Mutating a minibinder against a Microbacterium DNA alkylation repair protein

Target, the DNA alkylation repair protein (possibly just one domain of it): MNVVHPSSEESILSQLATLGYASSSLADLRRSGIRYVSAIPVLVDALERETDDREAEEIVRALSVPWAKPVAIPALIRFFRRASDPTNLGARWATGSALEIIWDDAYFDELVDLATDVRYRRGREMVVLGFAKSKHPEANQVLLGLLADRDVNGHAVSALRKRKVRLPASVLGGLLRDDRTWVRKEAQKVLE

Starting binder, 64 residues: SEIDEIEDIFEDVIEELIEKGDKKKLKKLYKAYKAFVKENKLDKSDSAFRDMIYRFEIFGLDED

Co-folded model of the target and the binder:
Amino acid sequence: MNVVHPSSEESILSQLATLGYASSSLADLRRSGIRYVSAIPVLVDALERETDDREAEEIVRALSVPWAKPVAIPALIRFFRRASDPTNLGARWATGSALEIIWDDAYFDELVDLATDVRYRRGREMVVLGFAKSKHPEANQVLLGLLADRDVNGHAVSALRKRKVRLPASVLGGLLRDDRTWVRKEAQKVLE
Amino acid sequence: SEIDEIEDIFEDVIEELIEKGDKKKLKKLYKAYKAFVKENKLDKSDSAFRDMIYRFEIFGLDED
């Protein structure tokens, strides 16, 4: 006996249709070029209730747009923390990417908490990169502390490069000799 | 290097076009980026490449 459950996406799309958005999928919505501002609260509410990481990731992708700022940020932070994502490179990583896109220093302390929580491993990569966009006076200090964190130090040095920071070789340390070619190149651009 | 500078330009331009919502120019930029990667034999396993491809994917310009 087959059990049919409407997907979270089908429920979301039904709600969006009442707002005038006639998309057959969340992917089609984000590909449409429409600035779906009025859909953002519906997507945020849906993300808060979503328990399936694959369904949640589609919502996160739809929220990875400039017009989701800042409304989506609290829900994205909460989902980043609660995602199951055993590799940290699925839904959690995608959520960090959304936070980087819609970065807002109003949430600086919470974003630091995400970036410095080593439990999330590489899932933090794009949150770390997001500090490149920060105007907060502590942003450079946060990034400097992350140079020691092998899971995210490539993104930390890249963020420092984008901020035009220059550092002595003693601070960059092993990043100048990192096994990853792109990390060595980024470290060289930051070298005094 | 010259390649690194061009990658930085791609990153800046894609961010600008995303902010504007300019789907037509984003399609052109994606094609140019793929040609650039192929022409210069850049390492597709690199996190920088992965990050850029994901940005195109969320705006519907992805390739499988």

The site was mostly helical and rich in basic residues, including the target's Arg30, Arg31, Arg61, Lys133, Arg161, Lys162 and Lys189. Among them lay acidic Glu100 and nonpolar surfaces such as Val65, Pro66, Trp93, Met126 and Trp182. The binder faced this site mainly with its first and third helices.

All structures and mutation effects described here came from computational prediction, not from measurement. Each variant was built on, and compared with, the best design up to that point, called the reference.

Variant 1. F49Y added a hydroxyl to Phe49, a residue of the binder's third helix that had no consistent contact with the target. The calculation strongly favored it, and the variant became the reference. Tyr49 made no consistent contact either, so the interface did not explain the gain. An effect on the binder's own fold was one possibility.

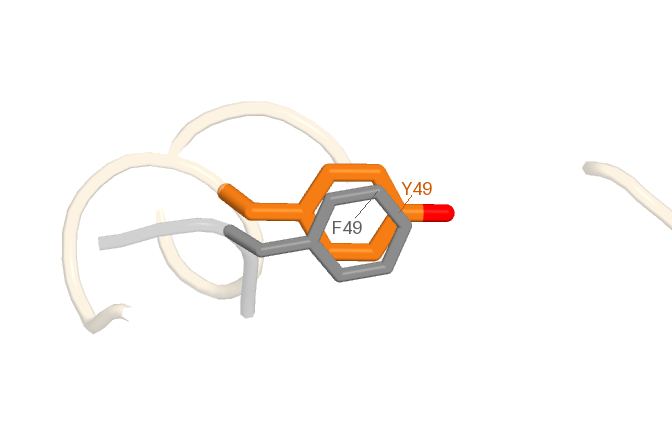
F49Y, with no target residue near enough to draw; in the close-ups, old side chains are gray, new ones orange and target residues blue. Dashes in these pictures mark polar contacts in a single prediction; the description keeps to bonds found in a majority of the models.

Variant 2. E19D+D51W changed two acidic residues. Glu19, in the first helix, formed a salt bridge with target Arg35 and rested on Pro66, while Asp51, in the third, lay against target Met126 and hydrogen-bonded to His155. The pair was predicted to be advantageous and was carried forward. Asp19 kept both partners and added a backbone hydrogen bond with Arg35, and Trp51 packed against Met126 and Leu129. An indole plausibly suited that nonpolar patch better than a carboxylate, although this variant could not separate the two mutations.

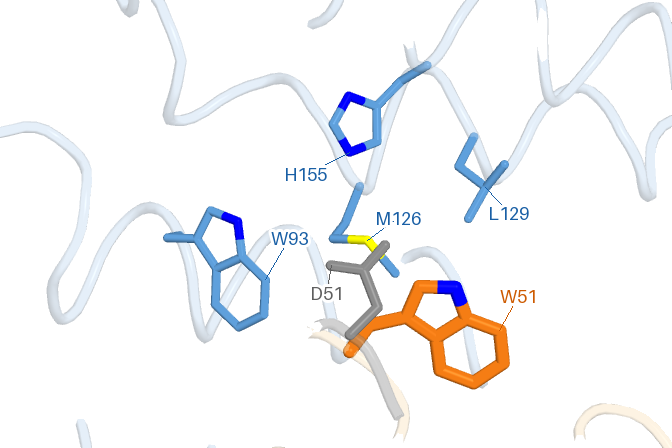
D51W with target Trp93, Met126, Leu129 and His155.

Variant 3. R55K swapped one positive residue for another in the third helix, where Arg55 paired with target Glu100 and leaned on Ile101. The calculation favored the swap, which joined the reference. Lys55 made the same two contacts. Elsewhere, binder Trp51 gained packing with target His155 as binder Ser47 lost its hold on it. The slimmer lysine may have let its neighbors settle differently, but the contacts gave no clear reason.

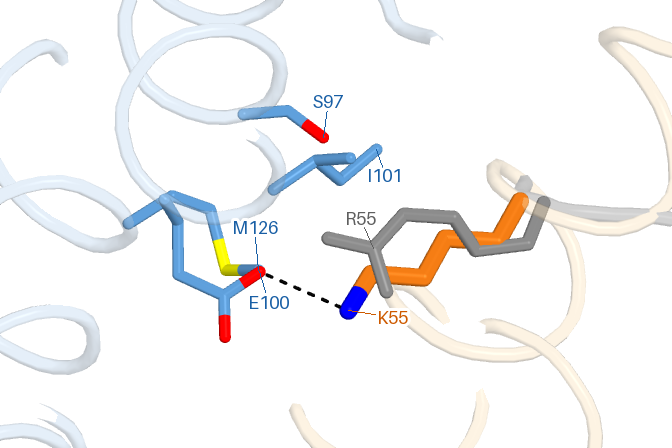
R55K with target Ser97, Glu100, Ile101 and Met126.

Variant 4. G21N+D62Y altered two binder loop residues: Gly21 only grazed target Gly33, and Asp62 had no lasting contact. Together they were predicted to be advantageous, and both were kept. Asn21 reached target Trp67, whereas Tyr62 found no regular partner. Binder Asp8 also took over a salt bridge to target Lys189 from Asp4, while losing one to Lys162. The added Trp67 contact may have helped, but neither mutation was tested alone.

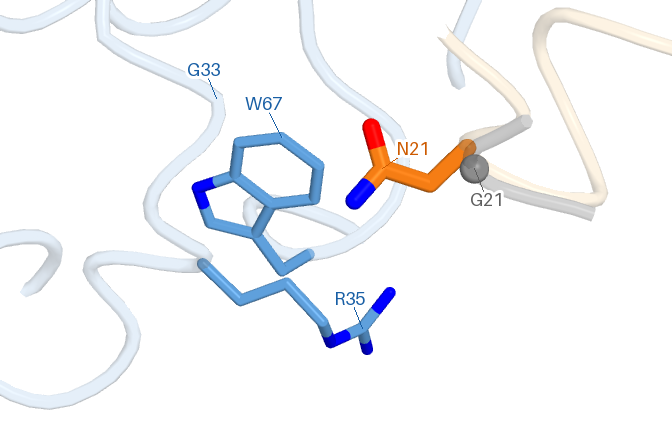
G21N with target Gly33, Arg35 and Trp67, the earlier binder overlaid on the new pose.

Variant 5. D8Q+D46Y removed two negative charges. Asp8, in the first helix, formed salt bridges with target Arg161 and Lys189, and the loop residue Asp46 lay against target Trp182. The combination was predicted to be highly damaging and was dropped. Gln8 made only a hydrogen bond to Arg161, and Tyr46 a backbone hydrogen bond with Trp182. Losing charge beside a basic patch was a likely cost, even though binder Glu7 picked up Lys189, but the tyrosine may have contributed too.

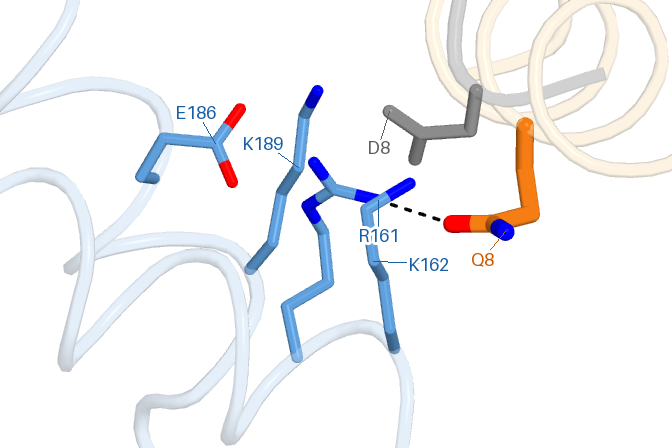
D8Q with target Arg161, Lys162, Glu186 and Lys189.

Variant 6. W51D restored the original aspartate in place of Trp51, which packed against target Met126, Leu129 and His155. The calculation strongly disfavored this reversion, so the tryptophan stayed. The binder shifted, bringing Asp51 to target Arg61, Trp93 and Ser97 and breaking the backbone hydrogen bonds to target Arg30. A new salt bridge with Arg61 did not compensate. This single mutation suggested that the large ring anchored the pose, and that D51W had contributed to the gain in variant 2.

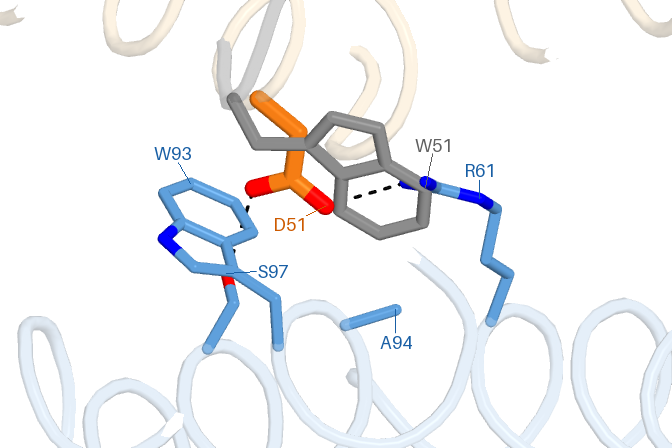
W51D with target Arg61, Trp93, Ala94 and Ser97, the earlier binder overlaid on the new pose.

Variant 7. F59I exchanged one hydrophobic residue for another at the end of the third helix, where Phe59 covered target Val65 and Pro66. It was predicted to be severely damaging and was rejected. Ile59 left both partners and merely brushed target Arg31, while neighboring binder residues lost contacts with target Arg30 and Ser64. The shorter, branched side chain probably could not reproduce the reach and flat face of the ring.

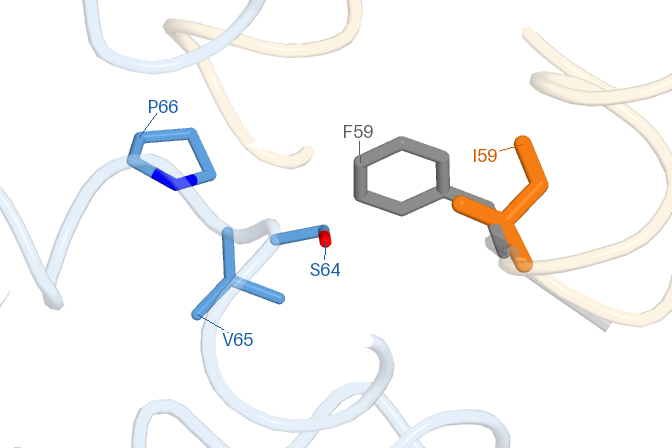
F59I with target Ser64, Val65 and Pro66.

Variant 8. E11D+E57V shortened Glu11, which bridged from the first helix to target Arg161 and Lys162, and replaced third-helix Glu57, which had a backbone hydrogen bond with target Arg30. The pair was heavily disfavored by the calculation and discarded. No reliable binding mode emerged. Aspartate may have fallen short of the two basic residues, or valine, a poorer helix former, may have disturbed the backbone near Arg30.

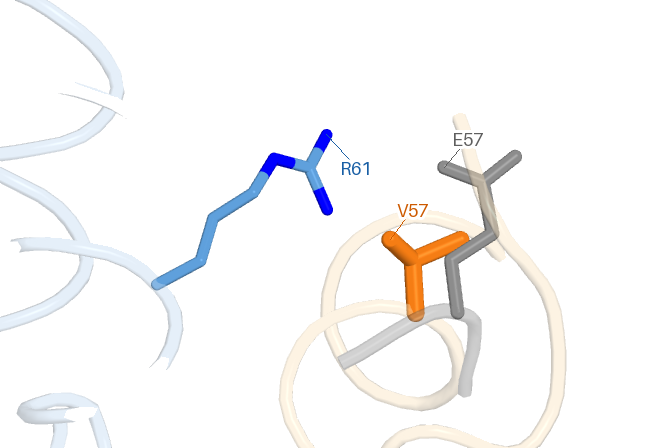
E57V with target Arg61, the variant overlaid on the earlier design's pose.

Variant 9. K55Q neutralized Lys55, which paired with target Glu100 and touched Ile101 but also sat near the like-charged Lys133. The mutation was predicted to be very damaging and was not kept. The binder could no longer be placed with confidence. Since both arginine and lysine had formed the Glu100 salt bridge, that attraction probably mattered more than any repulsion from Lys133.

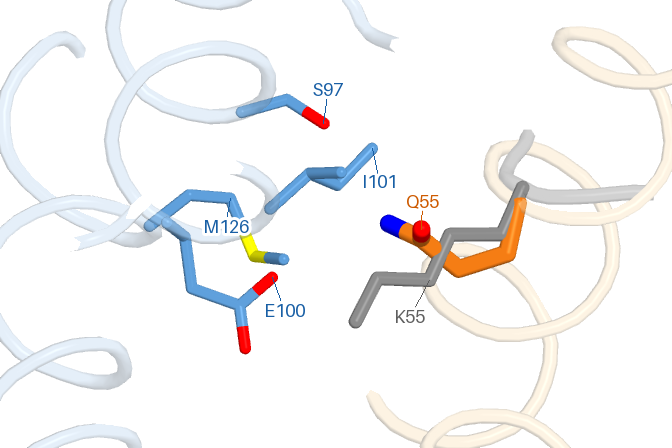
K55Q with target Ser97, Glu100, Ile101 and Met126, the variant overlaid on the earlier design's pose.

Variant 10. G60A added a methyl group to Gly60, a loop residue just beyond the third helix that lightly touched target Arg30 and Arg31. Small as it was, the change was strongly disfavored by the calculation, and the glycine stayed. The predicted pose became too uncertain to read. Glycines at helix ends often adopt backbone angles that alanine resists, which may have been the case here.

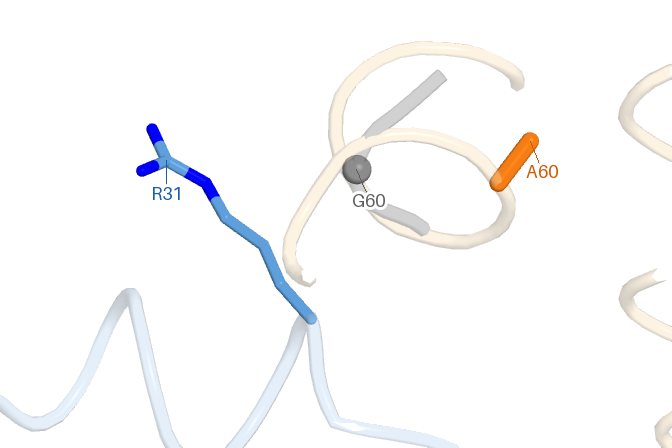
G60A with target Arg31, the variant overlaid on the earlier design's pose.

Variant 11. I58F enlarged Ile58, a third-helix residue that nestled against target Arg30, Arg61 and Ser64 and had a backbone hydrogen bond with Arg30. The substitution was predicted to be highly damaging and was set aside. It yielded no trustworthy pose, perhaps because the rigid ring did not fit the space that isoleucine filled.

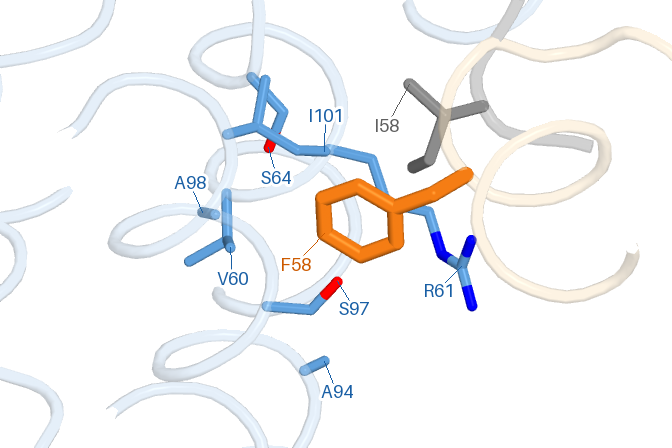
I58F with target Val60, Arg61, Ser64, Ala94, Ser97, Ala98 and Ile101.

Variant 12. I58S put a small polar residue in the same spot among target Arg30, Arg61 and Ser64. The calculation strongly disfavored it, leaving the reference unchanged. Ser58 retained only the Ser64 contact, and packing was lost farther away, including that of binder Trp51 with target His155. Serine probably left the space underfilled and loosened the wider interface.

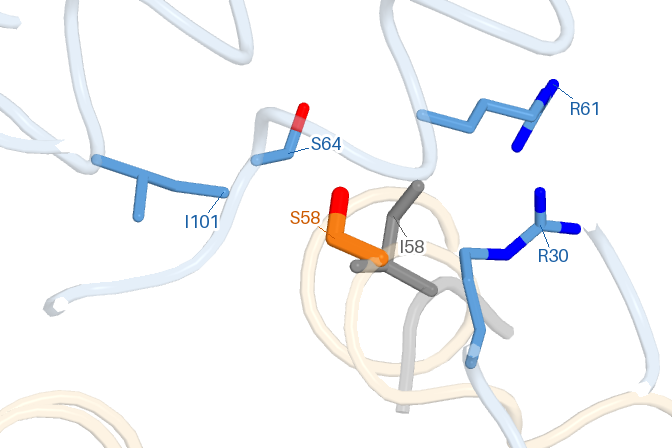
I58S with target Arg30, Arg61, Ser64 and Ile101.

Variant 13. N21F placed an aromatic ring at the binder loop position where Asn21 rested on target Trp67. It was predicted to be severely damaging and was abandoned. No dependable pose was found, so there was no evidence of ring stacking. The loop had accommodated glycine and asparagine, both comfortable in tight turns, and phenylalanine may have strained it or been too bulky.

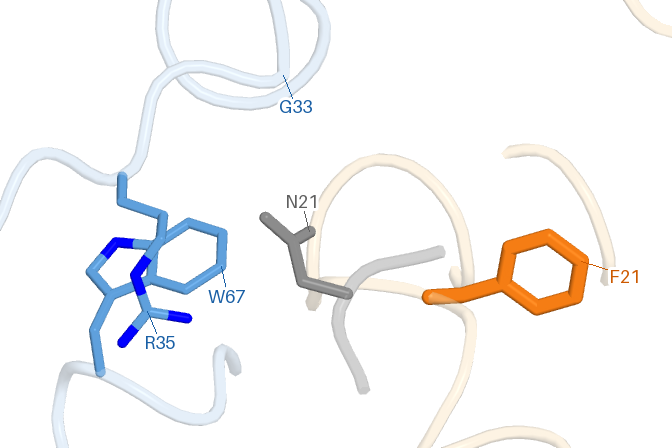
N21F with target Gly33, Arg35 and Trp67, the variant overlaid on the earlier design's pose.

Variant 14. I58Q replaced the isoleucine lying against target Arg30, Arg61 and Ser64 with a longer, flexible, polar side chain. This was sharply disfavored by the calculation, and Ile58 remained. The binder adopted another pose, in which Gln58 had no consistent target contact. Taken with the phenylalanine and serine results, this suggested that the position needed both nonpolar character and a particular size.

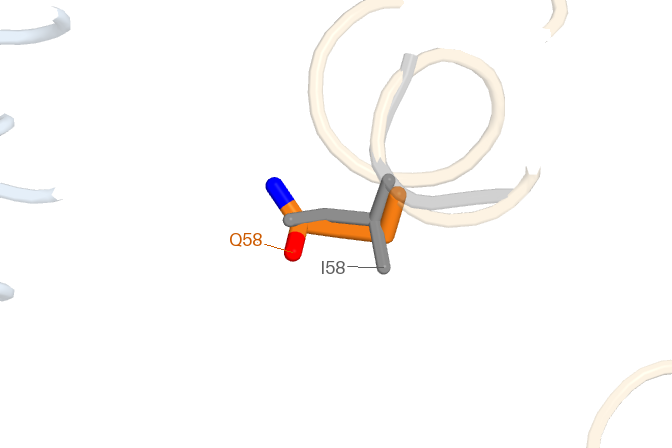
I58Q, the earlier binder overlaid on the new pose, with no target residue near enough to draw.

Variant 15. D8E+E15G modified the first helix, where Asp8 paired with target Arg161 and Lys189, and Glu15 paired with target Lys133 while lying near the like-charged Glu100. The variant was predicted to be damaging, though less so than the other rejected ones, and was not adopted. Glu8 held on to Arg161, and binder Asp4 and Glu7 took up Lys189. Gly15 lost its hold on the target, and binder Ile18 came off target Pro66. The missing Lys133 salt bridge and glycine's weak helix propensity were plausible causes, but D8E could not be excluded.

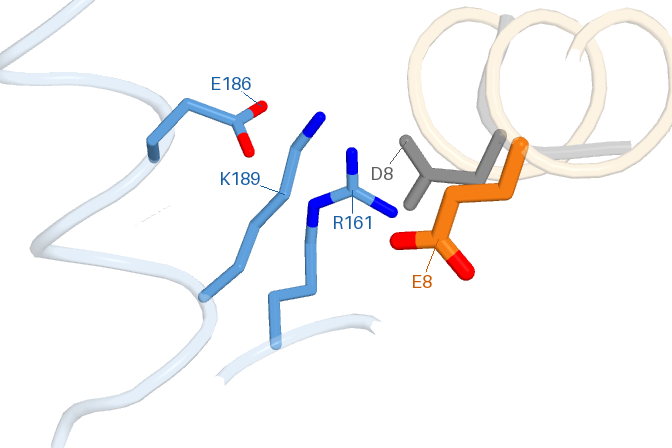
D8E with target Arg161, Glu186 and Lys189.

Variant 16. Y54W enlarged the third-helix aromatic residue that packed against target Arg61, Trp93, Ala94 and Ser97. The mutation was predicted to be tolerated, with essentially no change, so the reference kept Tyr54. Trp54 touched the same four residues and added a hydrogen bond to Ser97. This surface apparently had room for either ring, and the extra bond brought no evident benefit.

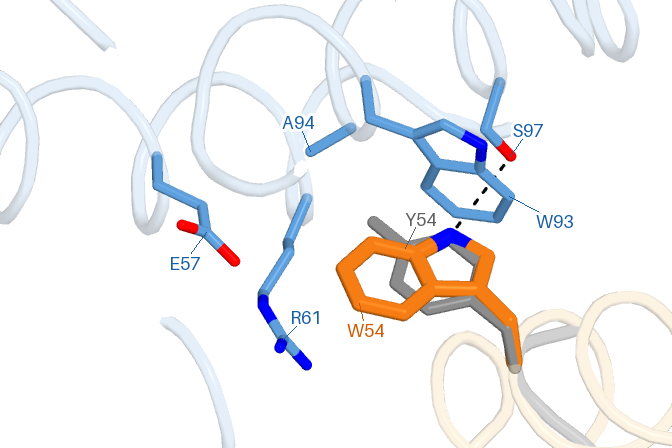
Y54W with target Glu57, Arg61, Trp93, Ala94 and Ser97.

Variant 17. E15A+K55A trimmed binder Glu15 and Lys55, the salt-bridge partners of target Lys133 and Glu100, respectively. The calculation strongly disfavored the pair, and it was discarded. The binder's placement became uncertain. Alanine suits helices, so the lost interactions were a likelier cause than a weakened fold. Because K55Q alone had been very damaging, this result revealed little about Glu15 itself.

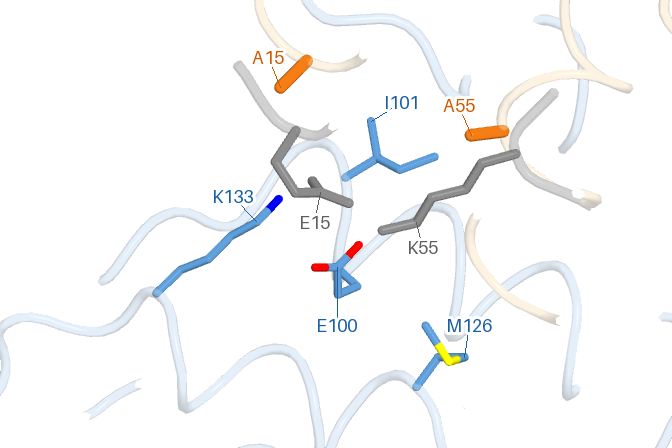
E15A+K55A with target Glu100, Ile101, Met126 and Lys133, the variant overlaid on the earlier design's pose.

The best design overall was variant 4, which carried E19D+G21N+F49Y+D51W+R55K+D62Y. The calculation strongly favored it over the starting binder and modelled its interface with confidence.

Final binder: SEIDEIEDIFEDVIEELIDKNDKKKLKKLYKAYKAFVKENKLDKSDSAYRWMIYKFEIFGLYED

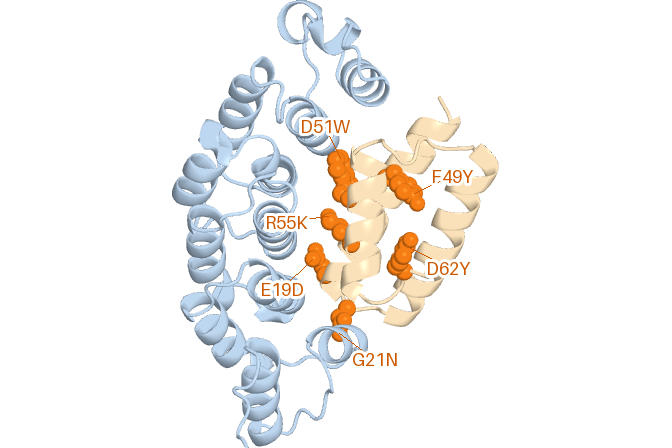
The final complex, with the target pale blue, the binder pale orange and side chains that differ from the start as orange spheres.

For this target, the predictions favored a third helix carrying well-fitted side chains: tryptophan at binder position 51 against target Met126, Leu129 and His155; tyrosine or tryptophan at 54 against Arg61 and Trp93; isoleucine at 58 among Arg30, Arg61 and Ser64; and phenylalanine at 59 over Val65 and Pro66. Position 55 called for a positive charge facing target Glu100, preferably lysine. Tyrosine was preferred to phenylalanine at 49, for reasons the contacts did not reveal.

The favored design also set first-helix Asp8, Glu11 and Glu15 against the target's Lys133, Arg161, Lys162 and Lys189, although these acids were only ever changed alongside other mutations. The predictions argued against aspartate at binder position 51, a neutral residue at 55, a larger or polar residue at 58, isoleucine at 59, a bulky ring at 21 and even the addition of a methyl group to Gly60.